Researcher: The target is a protein containing a tyrosine-specific protein phosphatase domain, and the binder is a helical minibinder of 94 residues.

The target sequence is: MTSSWPHDDILHAWWVQPGRLLAGEYPASLDAEKGARKRTALLEAGVDSIVDLTEAGERSWVGDVLEPYHEAFRAAADALGVGSPAYARHAIPDMSVIDDDGYGRIIEYIRGELDSGRVVYVHCWGGKGRTGTVVGAWLITHEALGYPAVLDRIDKLRAGTRKANEPAPENAQQRAVLRRLVVRRES

The starting binder is: QVFDPNDLDRDTQEAIEFVHRRALRDERGRMSPRAQDAARRAIALVEIGDPAHDGELRVHLKIFFGSLGPELAARLVEALREEVARRRRARAAQ

Predicted structure:
């Protein structure tokens, strides 16, 4: 039995750790009603902490600035009577990476939020490249996976989603981060 | 269905190829060499049709639309939305 994410048609996402750590796409849309449905799906799943991997002012491929959603998410949480959600930006350039120590800082932030009893959503724009790299770093650190076993694990976690056939991480540079993190852990 | 740039489904990719080819034919004089190159790269990736390249396709789309003047960009985005809608209607009728 898998603990699959039931809202993939609304918001592409996948559980890294069921009920605790969710990974996925940017929870907004040019269509305001669609964006609200994405955020409601997160809140109904219990998400109350966001790790946003996008850059401020980042643009979609049609040129629109990715609309900031943090205030809308907080307002939706208030309307549902749930507590104020946490939000942190840990920006990674699209299709790229940050320094290896930066992934350690993101992972420690996520661990702290989970230890506080929160349910974490980590996302980039598409939920694949930057998000897949951070999830890979998480799995290496907290499930002691090697390389390429971590890639196989990510494939299994994403199985059955609408983006399952798209690579996560997206490129060789991102996968090289994961190889280096495995080497560092084993040192 | 509302156009979502986060979805590169078949109708969207075919529409991208169509609009980009037409832009290269009809609007080349209004496009920088950078925009023209991005269009050619996007067309090539759509022709391959391998979902593993969708991230790279998205990069070339960002370069293309970001390299255009605002009036041409707006016209081509609208042309793209219309072509996606046209293709989806045609498929639903079959």
């Amino acid at each position: 039995m898998t603990s699959s994410w039931p809202h993939d048609d609304i918001l592409h996402a996948w559980w890294v750790q069921p009920g605790r750590l969710l990974a996925g796409e940017y929870p907004a849309s040019l269509d305001a009603e669609k964006g609200a449905r994405k955020r409601t799906a997160l809140l109904e799943a219990g998400v109350d902490s966001i790790v946003d991997l996008t850059e401020a002012g980042e643009r979609s491929w049609v040129g629109d600035v990715l609309e900031p959603y943090h205030e809308a998410f907080r307002a939706a949480a208030d309307a549902l009577g749930v507590g104020s959600p946490a939000y942190a930006r840990h920006a990674i350039p699209d299709m790229s990476v940050i320094d290896d120590d930066g992934y350690g800082r993101i992972i420690e932030y996520i661990r702290g939020e989970l230890d506080s009893g929160r349910v974490v959503y980590v996302h980039c724009w598409g939920g694949k490249g930057r998000t897949g790299t951070v999830v890979g770093a998480w799995l290496i650190t907290h499930e002691a996976l090697g390389y390429p076993a971590v890639l196989d694990r990510i494939d299994k976690l994403r199985a059955g989603t609408r983006k399952a056939n798209e690579p996560a991480p997206e490129n060789a540079q991102q996968r090289a981060v994961l190889r280096r993190l495995v080497v560092r852990r084993e040192s | 269905q509302v156009f979502d740039p986060n979805d590169l489904d078949r109708d969207t990719q075919e529409a991208i190829e169509f609009v980009h080819r037409r832009a290269l034919r009809d609007e080349r004089g209004r496009m920088s060499p950078r925009a023209q190159d991005a269009a050619r790269r996007a067309i090539a990736l759509v022709e391959i049709g391998d979902p593993a390249h969708d991230g790279e396709l998205r990069v070339h789309l960002k370069i293309f639309f970001g390299s255009l003047g605002p009036e041409l960009a707006a016209r081509l985005v609208e042309a793209l939305r219309e072509e996606v809608a046209r293709r989806r209607r045609a498929r639903a009728a079959q």

What is the site like?

Modeller: It is mostly loops. The target offers hydrophobic side chains at Trp61, Val62, Met95 and Trp125, acidic ones including Asp94, Glu166 and Glu170, and basic ones including Lys34, Arg162 and Lys163. All structures and outcomes here are computed predictions, plausible but not confirmed by measurement. Each trial is compared with the best design so far, called the parent.

Researcher: What does Arg28Pro do, in a binder loop where the arginine has no lasting contact with the target?

Modeller: It gives a better predicted binder and is carried forward. The proline makes no lasting contact either, though binder Asp4 gains a salt bridge to target Lys38. Proline may stiffen the loop in a useful shape, but no contact at this position explains the gain.

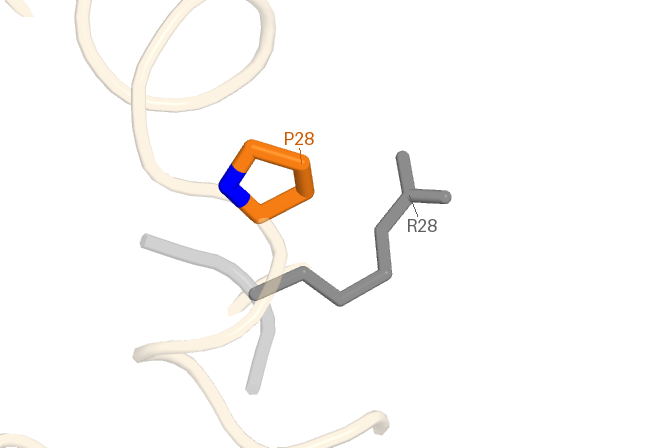
Arg28Pro, with the old side chain gray and the new one orange; target residues are blue in close-ups, but none is near enough to appear here. The close-ups each come from a single predicted structure, whose polar contacts are dashed; a bond that most other predictions lack is treated as absent in the text.

Researcher: Binder Phe3, in the N-terminal loop, rests against target Trp61 and Val62. How does Phe3Tyr fare?

Modeller: The modelled interface deteriorates. Tyrosine keeps Val62 but loses Trp61, and neighboring contacts rearrange: binder Pro5 leaves Val62, while binder Asn6 gains a hydrogen bond to target Trp125. The added hydroxyl probably suits this hydrophobic patch poorly.

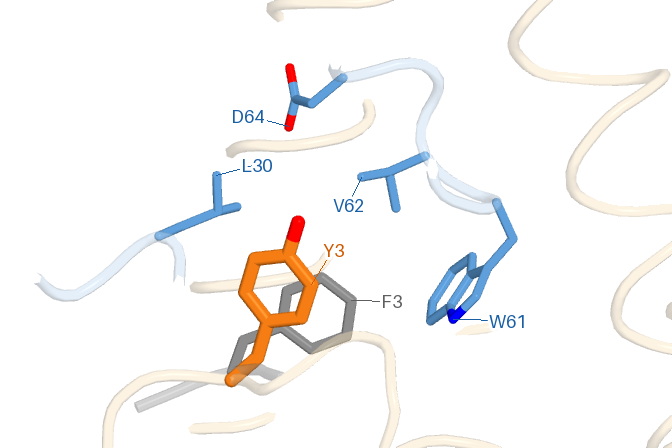
Phe3Tyr with target Leu30, Trp61, Val62 and Asp64.

Researcher: Gly55, in the binder's third helix, only grazes target Met95 and Glu170. What about Gly55Tyr?

Modeller: That is predicted to be strongly deleterious. The binder can no longer be placed reliably, so there are no new contacts to interpret. A likely reason is that the helix lies too close to the target here to admit a ring.

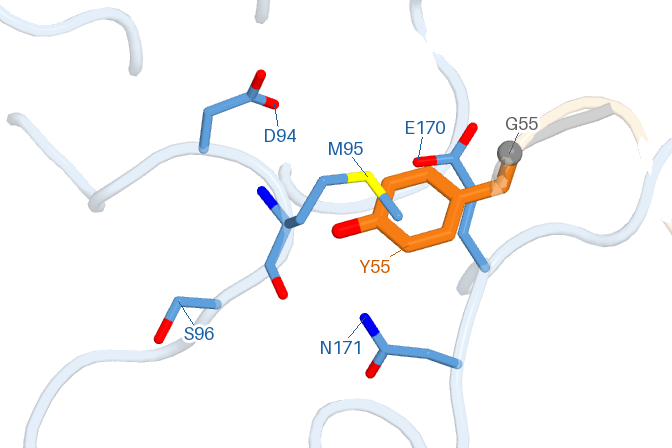
Gly55Tyr laid onto the parent's pose, with target Asp94, Met95 and Glu170.

Researcher: On that helix, Arg58 lies against target Trp61 and Trp125 and forms a salt bridge with Glu170, near the target's positive Lys128 and Lys163. What happens with Arg58Lys?

Modeller: The predicted effect is negative. Lysine still meets both tryptophans and stays near the like charges, but the bridge to Glu170 is gone. Positive charge alone seems insufficient, as the position probably needs arginine's reach and its broad guanidinium group.

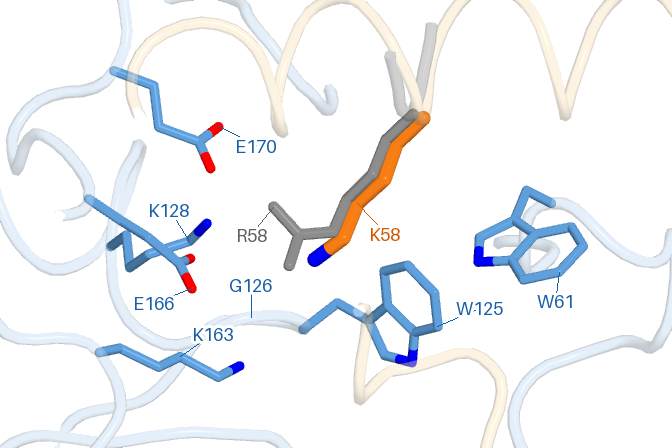
Arg58Lys among target Trp61, Trp125, Lys128, Lys163 and Glu170.

Researcher: Binder Leu61, also in the third helix, touches target Trp61. What comes of Leu61Arg?

Modeller: It is a far poorer predicted binder, with no dependable placement on the target. Presumably a charged group is costly to bury where leucine supplies a nonpolar surface for the indole ring.

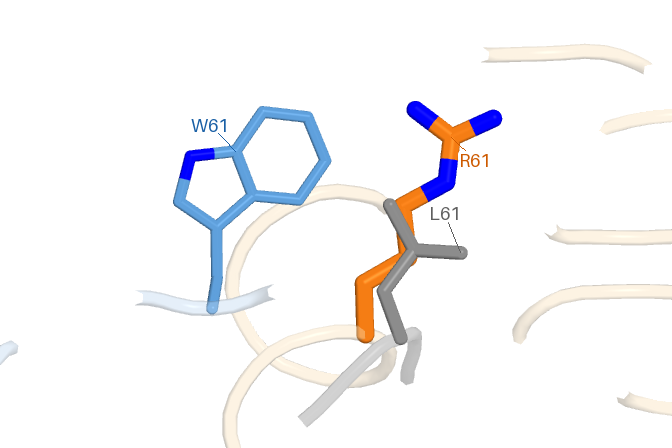
Binder Leu61Arg beside target Trp61.

Researcher: In the binder's fourth helix, Val77 contacts target Val62. And Val77Gly?

Modeller: The change is computed to be unfavorable. Glycine hardly reaches Val62, and among other shifts binder Asp7 loses its salt bridge to target Arg162. Removing the side chain likely costs hydrophobic packing, and glycine may also loosen the helix.

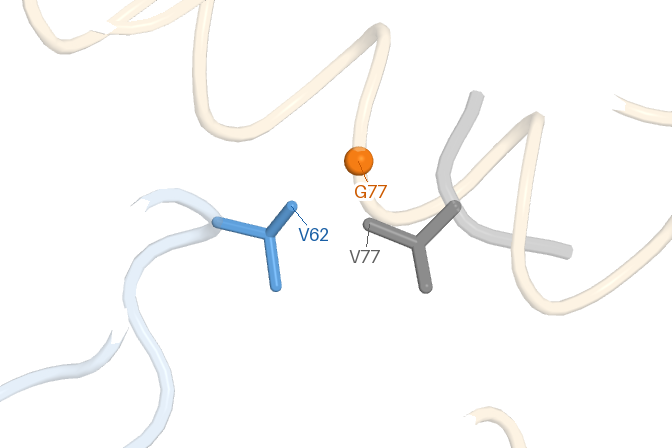
Val77Gly opposite target Val62.

Researcher: Back at binder Gly55, with its faint contact to target Met95 and Glu170, what does Gly55Asn do?

Modeller: The modelled interface deteriorates, though less than with tyrosine. Asparagine settles against Glu170, but binder Pro5 loses contact with target Leu30 and Trp125. Both substitutions fit the idea of a tight space, where added bulk disturbs the binder's seating.

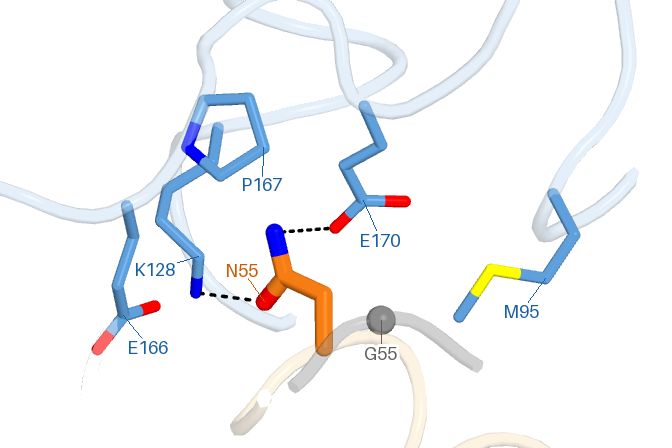
Gly55Asn with target Met95, Glu166, Pro167 and Glu170.

Researcher: Ile16, in the binder's first helix, leans on target Trp61. How does Ile16Tyr turn out?

Modeller: It is a poorer predicted binder. Tyrosine hydrogen-bonds to Trp61, and the binder shifts. Its Arg81 gains a salt bridge to target Asp64, but Trp61 loses both its packing with binder Phe3 and its backbone hydrogen bond with binder Pro5. The new polar contacts apparently do not repay that disruption.

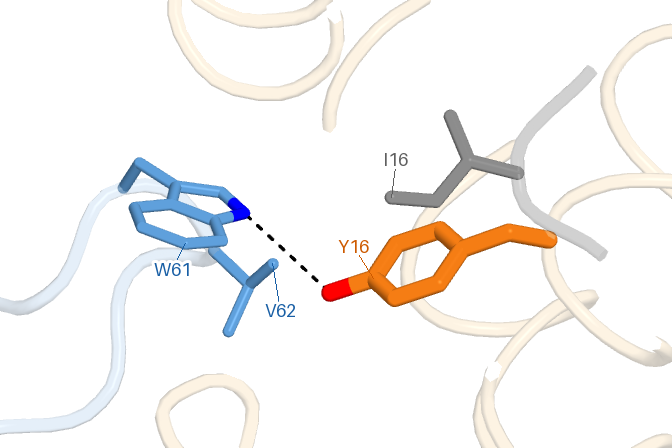
Ile16Tyr near target Trp61 and Val62.

Researcher: What about Arg58Trp, replacing the binder arginine that touches target Trp61 and Trp125 and pairs with Glu170?

Modeller: The predicted effect is strongly negative, and no trustworthy bound arrangement emerges. Tryptophan cannot form the salt bridge, and its rigid rings probably fit badly where a flexible chain passes.

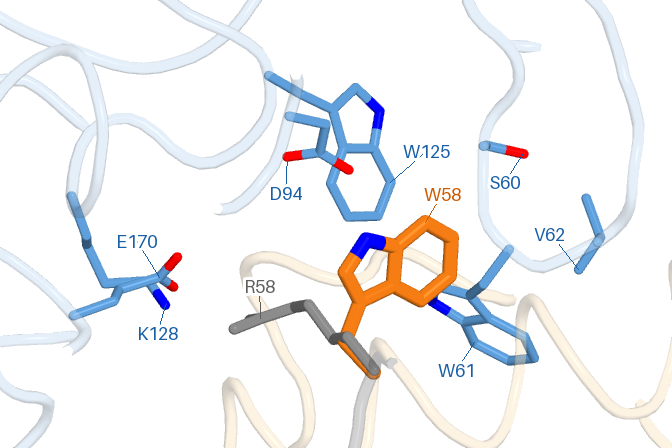
Arg58Trp laid onto the parent's pose, with target Trp61, Asp94, Trp125 and Glu170.

Researcher: Asp54, in the binder's third helix, sits against target Glu166, which is also negative. What does Asp54Asn do?

Modeller: The modelled interface improves greatly, and this variant becomes the parent. Asparagine keeps the contact with Glu166 and adds a hydrogen bond to it. The likely explanation is that an amide of nearly the same size removes the repulsion and offers the carboxylate a donor, without requiring more room.

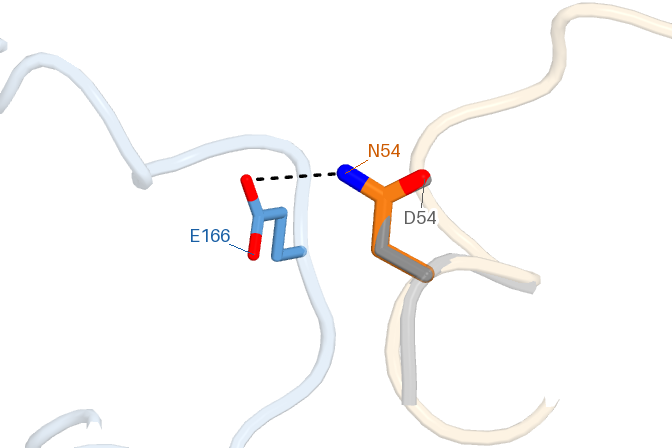
Asp54Asn beside target Glu166.

Researcher: In this parent, binder Arg58 contacts target Trp61, Met95 and Trp125 and bridges to Asp94 and Glu170. How does Arg58Tyr do?

Modeller: It is computed to be highly unfavorable, leaving the binder's position uncertain. As with tryptophan, an aromatic ring seems unable to stand in for a side chain that serves both hydrophobic and acidic neighbors.

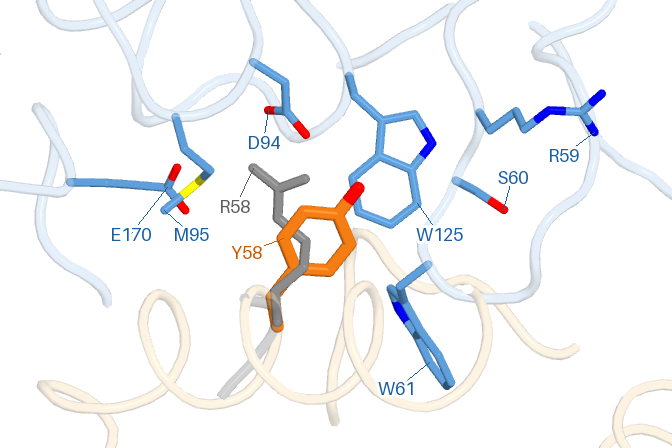
Arg58Tyr laid onto the parent's pose, with target Trp61, Asp94, Met95, Trp125 and Glu170.

Researcher: And Leu61Phe, at the binder leucine that meets target Trp61?

Modeller: That is a much poorer predicted binder. Phenylalanine still touches Trp61, and binder Asn6 gains a hydrogen bond to target Glu25, so the contacts do not explain the drop. The larger ring may strain the local packing.

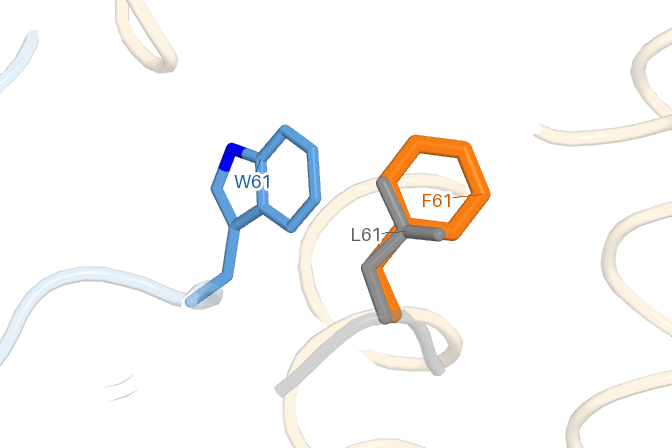
Binder Leu61Phe with target Trp61.

Researcher: What does Leu61Gly do at that same contact with target Trp61?

Modeller: It is predicted to be severely deleterious, with no reliable docked arrangement. Glycine probably leaves a cavity and weakens the helix. Together with arginine and phenylalanine, it suggests that both leucine's shape and its nonpolar character matter.

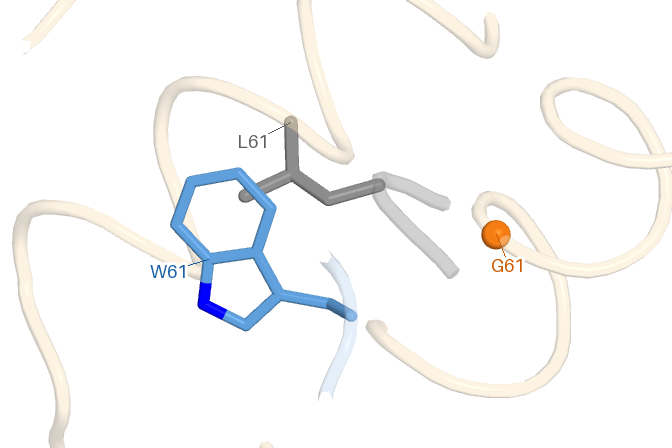
Binder Leu61Gly laid onto the parent's pose, beside target Trp61.

Researcher: Ala52, in the binder's third helix, brushes target Asn165 and Pro167. What follows from Ala52Leu?

Modeller: The predicted effect is negative. Leucine makes only the same marginal contacts, which offer no clear explanation. It may simply add hydrophobic surface with nowhere to bury it.

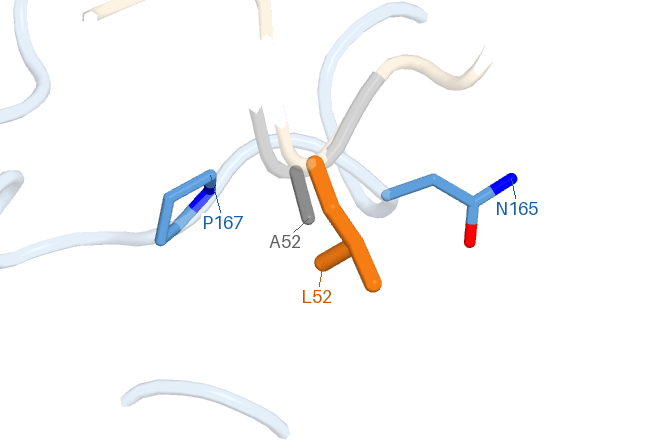
Ala52Leu near target Asn165 and Pro167.

Researcher: Leu8, in the binder's N-terminal loop, lies against target Trp61. What about Leu8Ile?

Modeller: It is predicted to be neutral, so the parent keeps leucine. Isoleucine also contacts Trp61, and binder Asn6 picks up hydrogen bonds to target Glu25 and Lys163 without a net benefit. Either aliphatic shape seems adequate, perhaps because the loop can adjust.

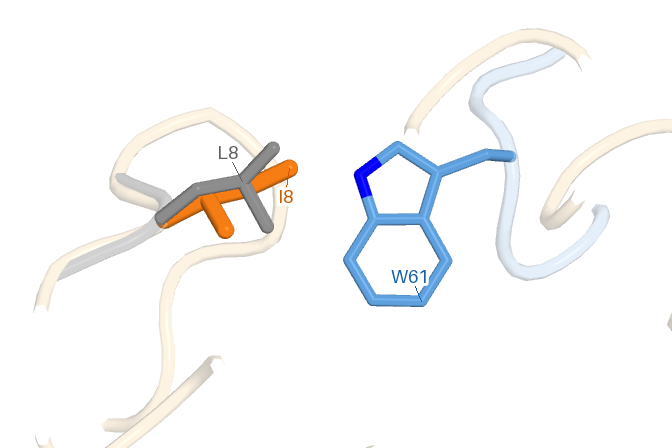
Leu8Ile next to target Trp61.

Researcher: Binder Val59, in the third helix, touches target Met95. How does Val59Arg fare?

Modeller: The change is computed to be favorable and joins the parent. Arginine keeps the Met95 contact, and binder Lys62 now meets that methionine too. No new salt bridge appears, so the gain may come from the long aliphatic stems of these residues covering Met95 more fully.

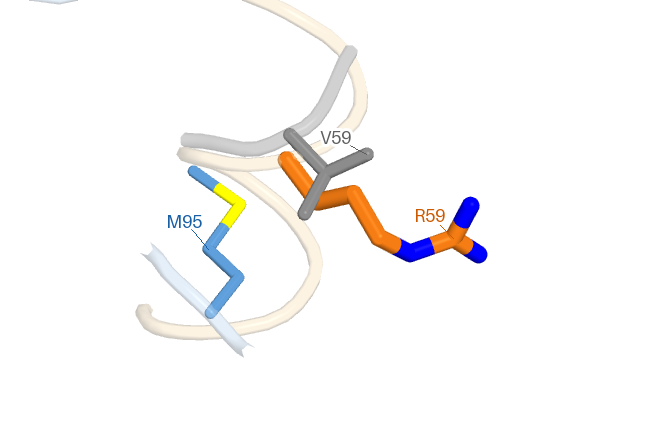
Val59Arg beside target Met95.

Researcher: Returning to binder Ala52 and its light touch on target Asn165 and Pro167, what does Ala52Ser do?

Modeller: The modelled interface is essentially unchanged, and alanine stays. Serine skims the same residues. Given the leucine result, this position seems to prefer a small side chain, with or without a hydroxyl.

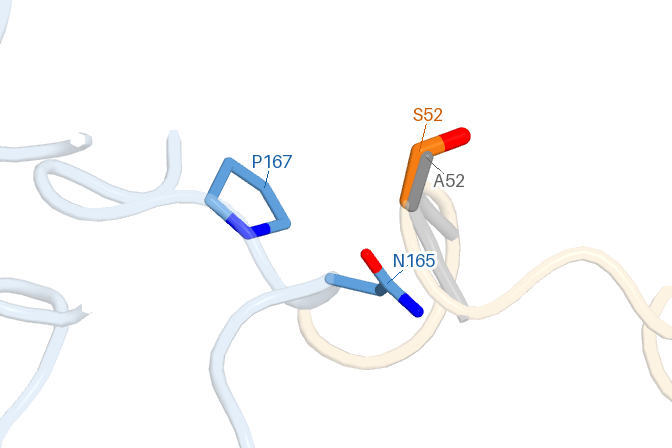
Ala52Ser with target Asn165 and Pro167.

Researcher: Binder Arg58 still contacts target Trp61, Met95 and Trp125 and pairs with Asp94 and Glu170. What does Arg58Trp do in the current parent?

Modeller: The modelled interface again deteriorates sharply, and the binder has no credible placement. The nearby changes at binder positions 54 and 59 do not rescue tryptophan, probably because it still lacks the charge and shape this spot calls for.

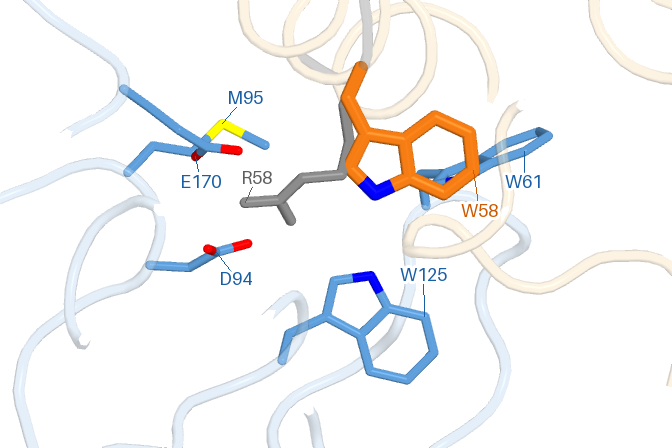
Arg58Trp laid onto the parent's pose, with target Trp61, Asp94, Met95, Trp125 and Glu170.

Researcher: Which design is best overall?

Modeller: The one carrying Arg28Pro, Asp54Asn and Val59Arg. It is a far better predicted binder than the start, and its interface is modelled with confidence.

Its sequence is: QVFDPNDLDRDTQEAIEFVHRRALRDEPGRMSPRAQDAARRAIALVEIGDPAHNGELRRHLKIFFGSLGPELAARLVEALREEVARRRRARAAQ

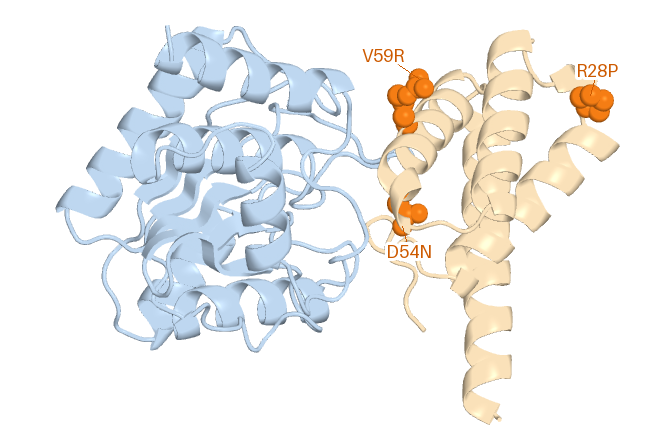
The whole final complex, with the target pale blue, the binder pale orange and the side chains that differ from the start as orange spheres.

Researcher: What does this target want from a binder?

Modeller: The predictions favor a fitted, largely hydrophobic surround for target Trp61, supplied by binder Phe3, Pro5, Leu8, Ile16, Leu61, Phe65 and Leu80, with binder Val77 covering target Val62. Leucine is strongly preferred at binder position 61, while position 8 also accepts isoleucine.

Along the binder's third helix, they favor arginine at 58, lying against the target's tryptophans and reaching its Asp94 and Glu170. They also favor a neutral hydrogen-bond donor at 54 facing target Glu166, arginine over valine at 59 beside target Met95, glycine at 55 and a small residue at 52. Away from the interface, proline is preferred to arginine at 28.

Further salt bridges join binder Asp4 to target Lys34, binder Asp7 to target Arg162 and Lys163, binder Lys62 to target Asp94, and binder Arg81 to target Asp64, though no trial changes those residues.

The predictions argue against a negative charge at binder position 54, added bulk at 52 or 55, and lysine or an aromatic ring at 58. They also disfavor tyrosine at 3 or 16, a charged or aromatic residue at 61, and cutting the hydrophobic side chains at 61 or 77 back to glycine.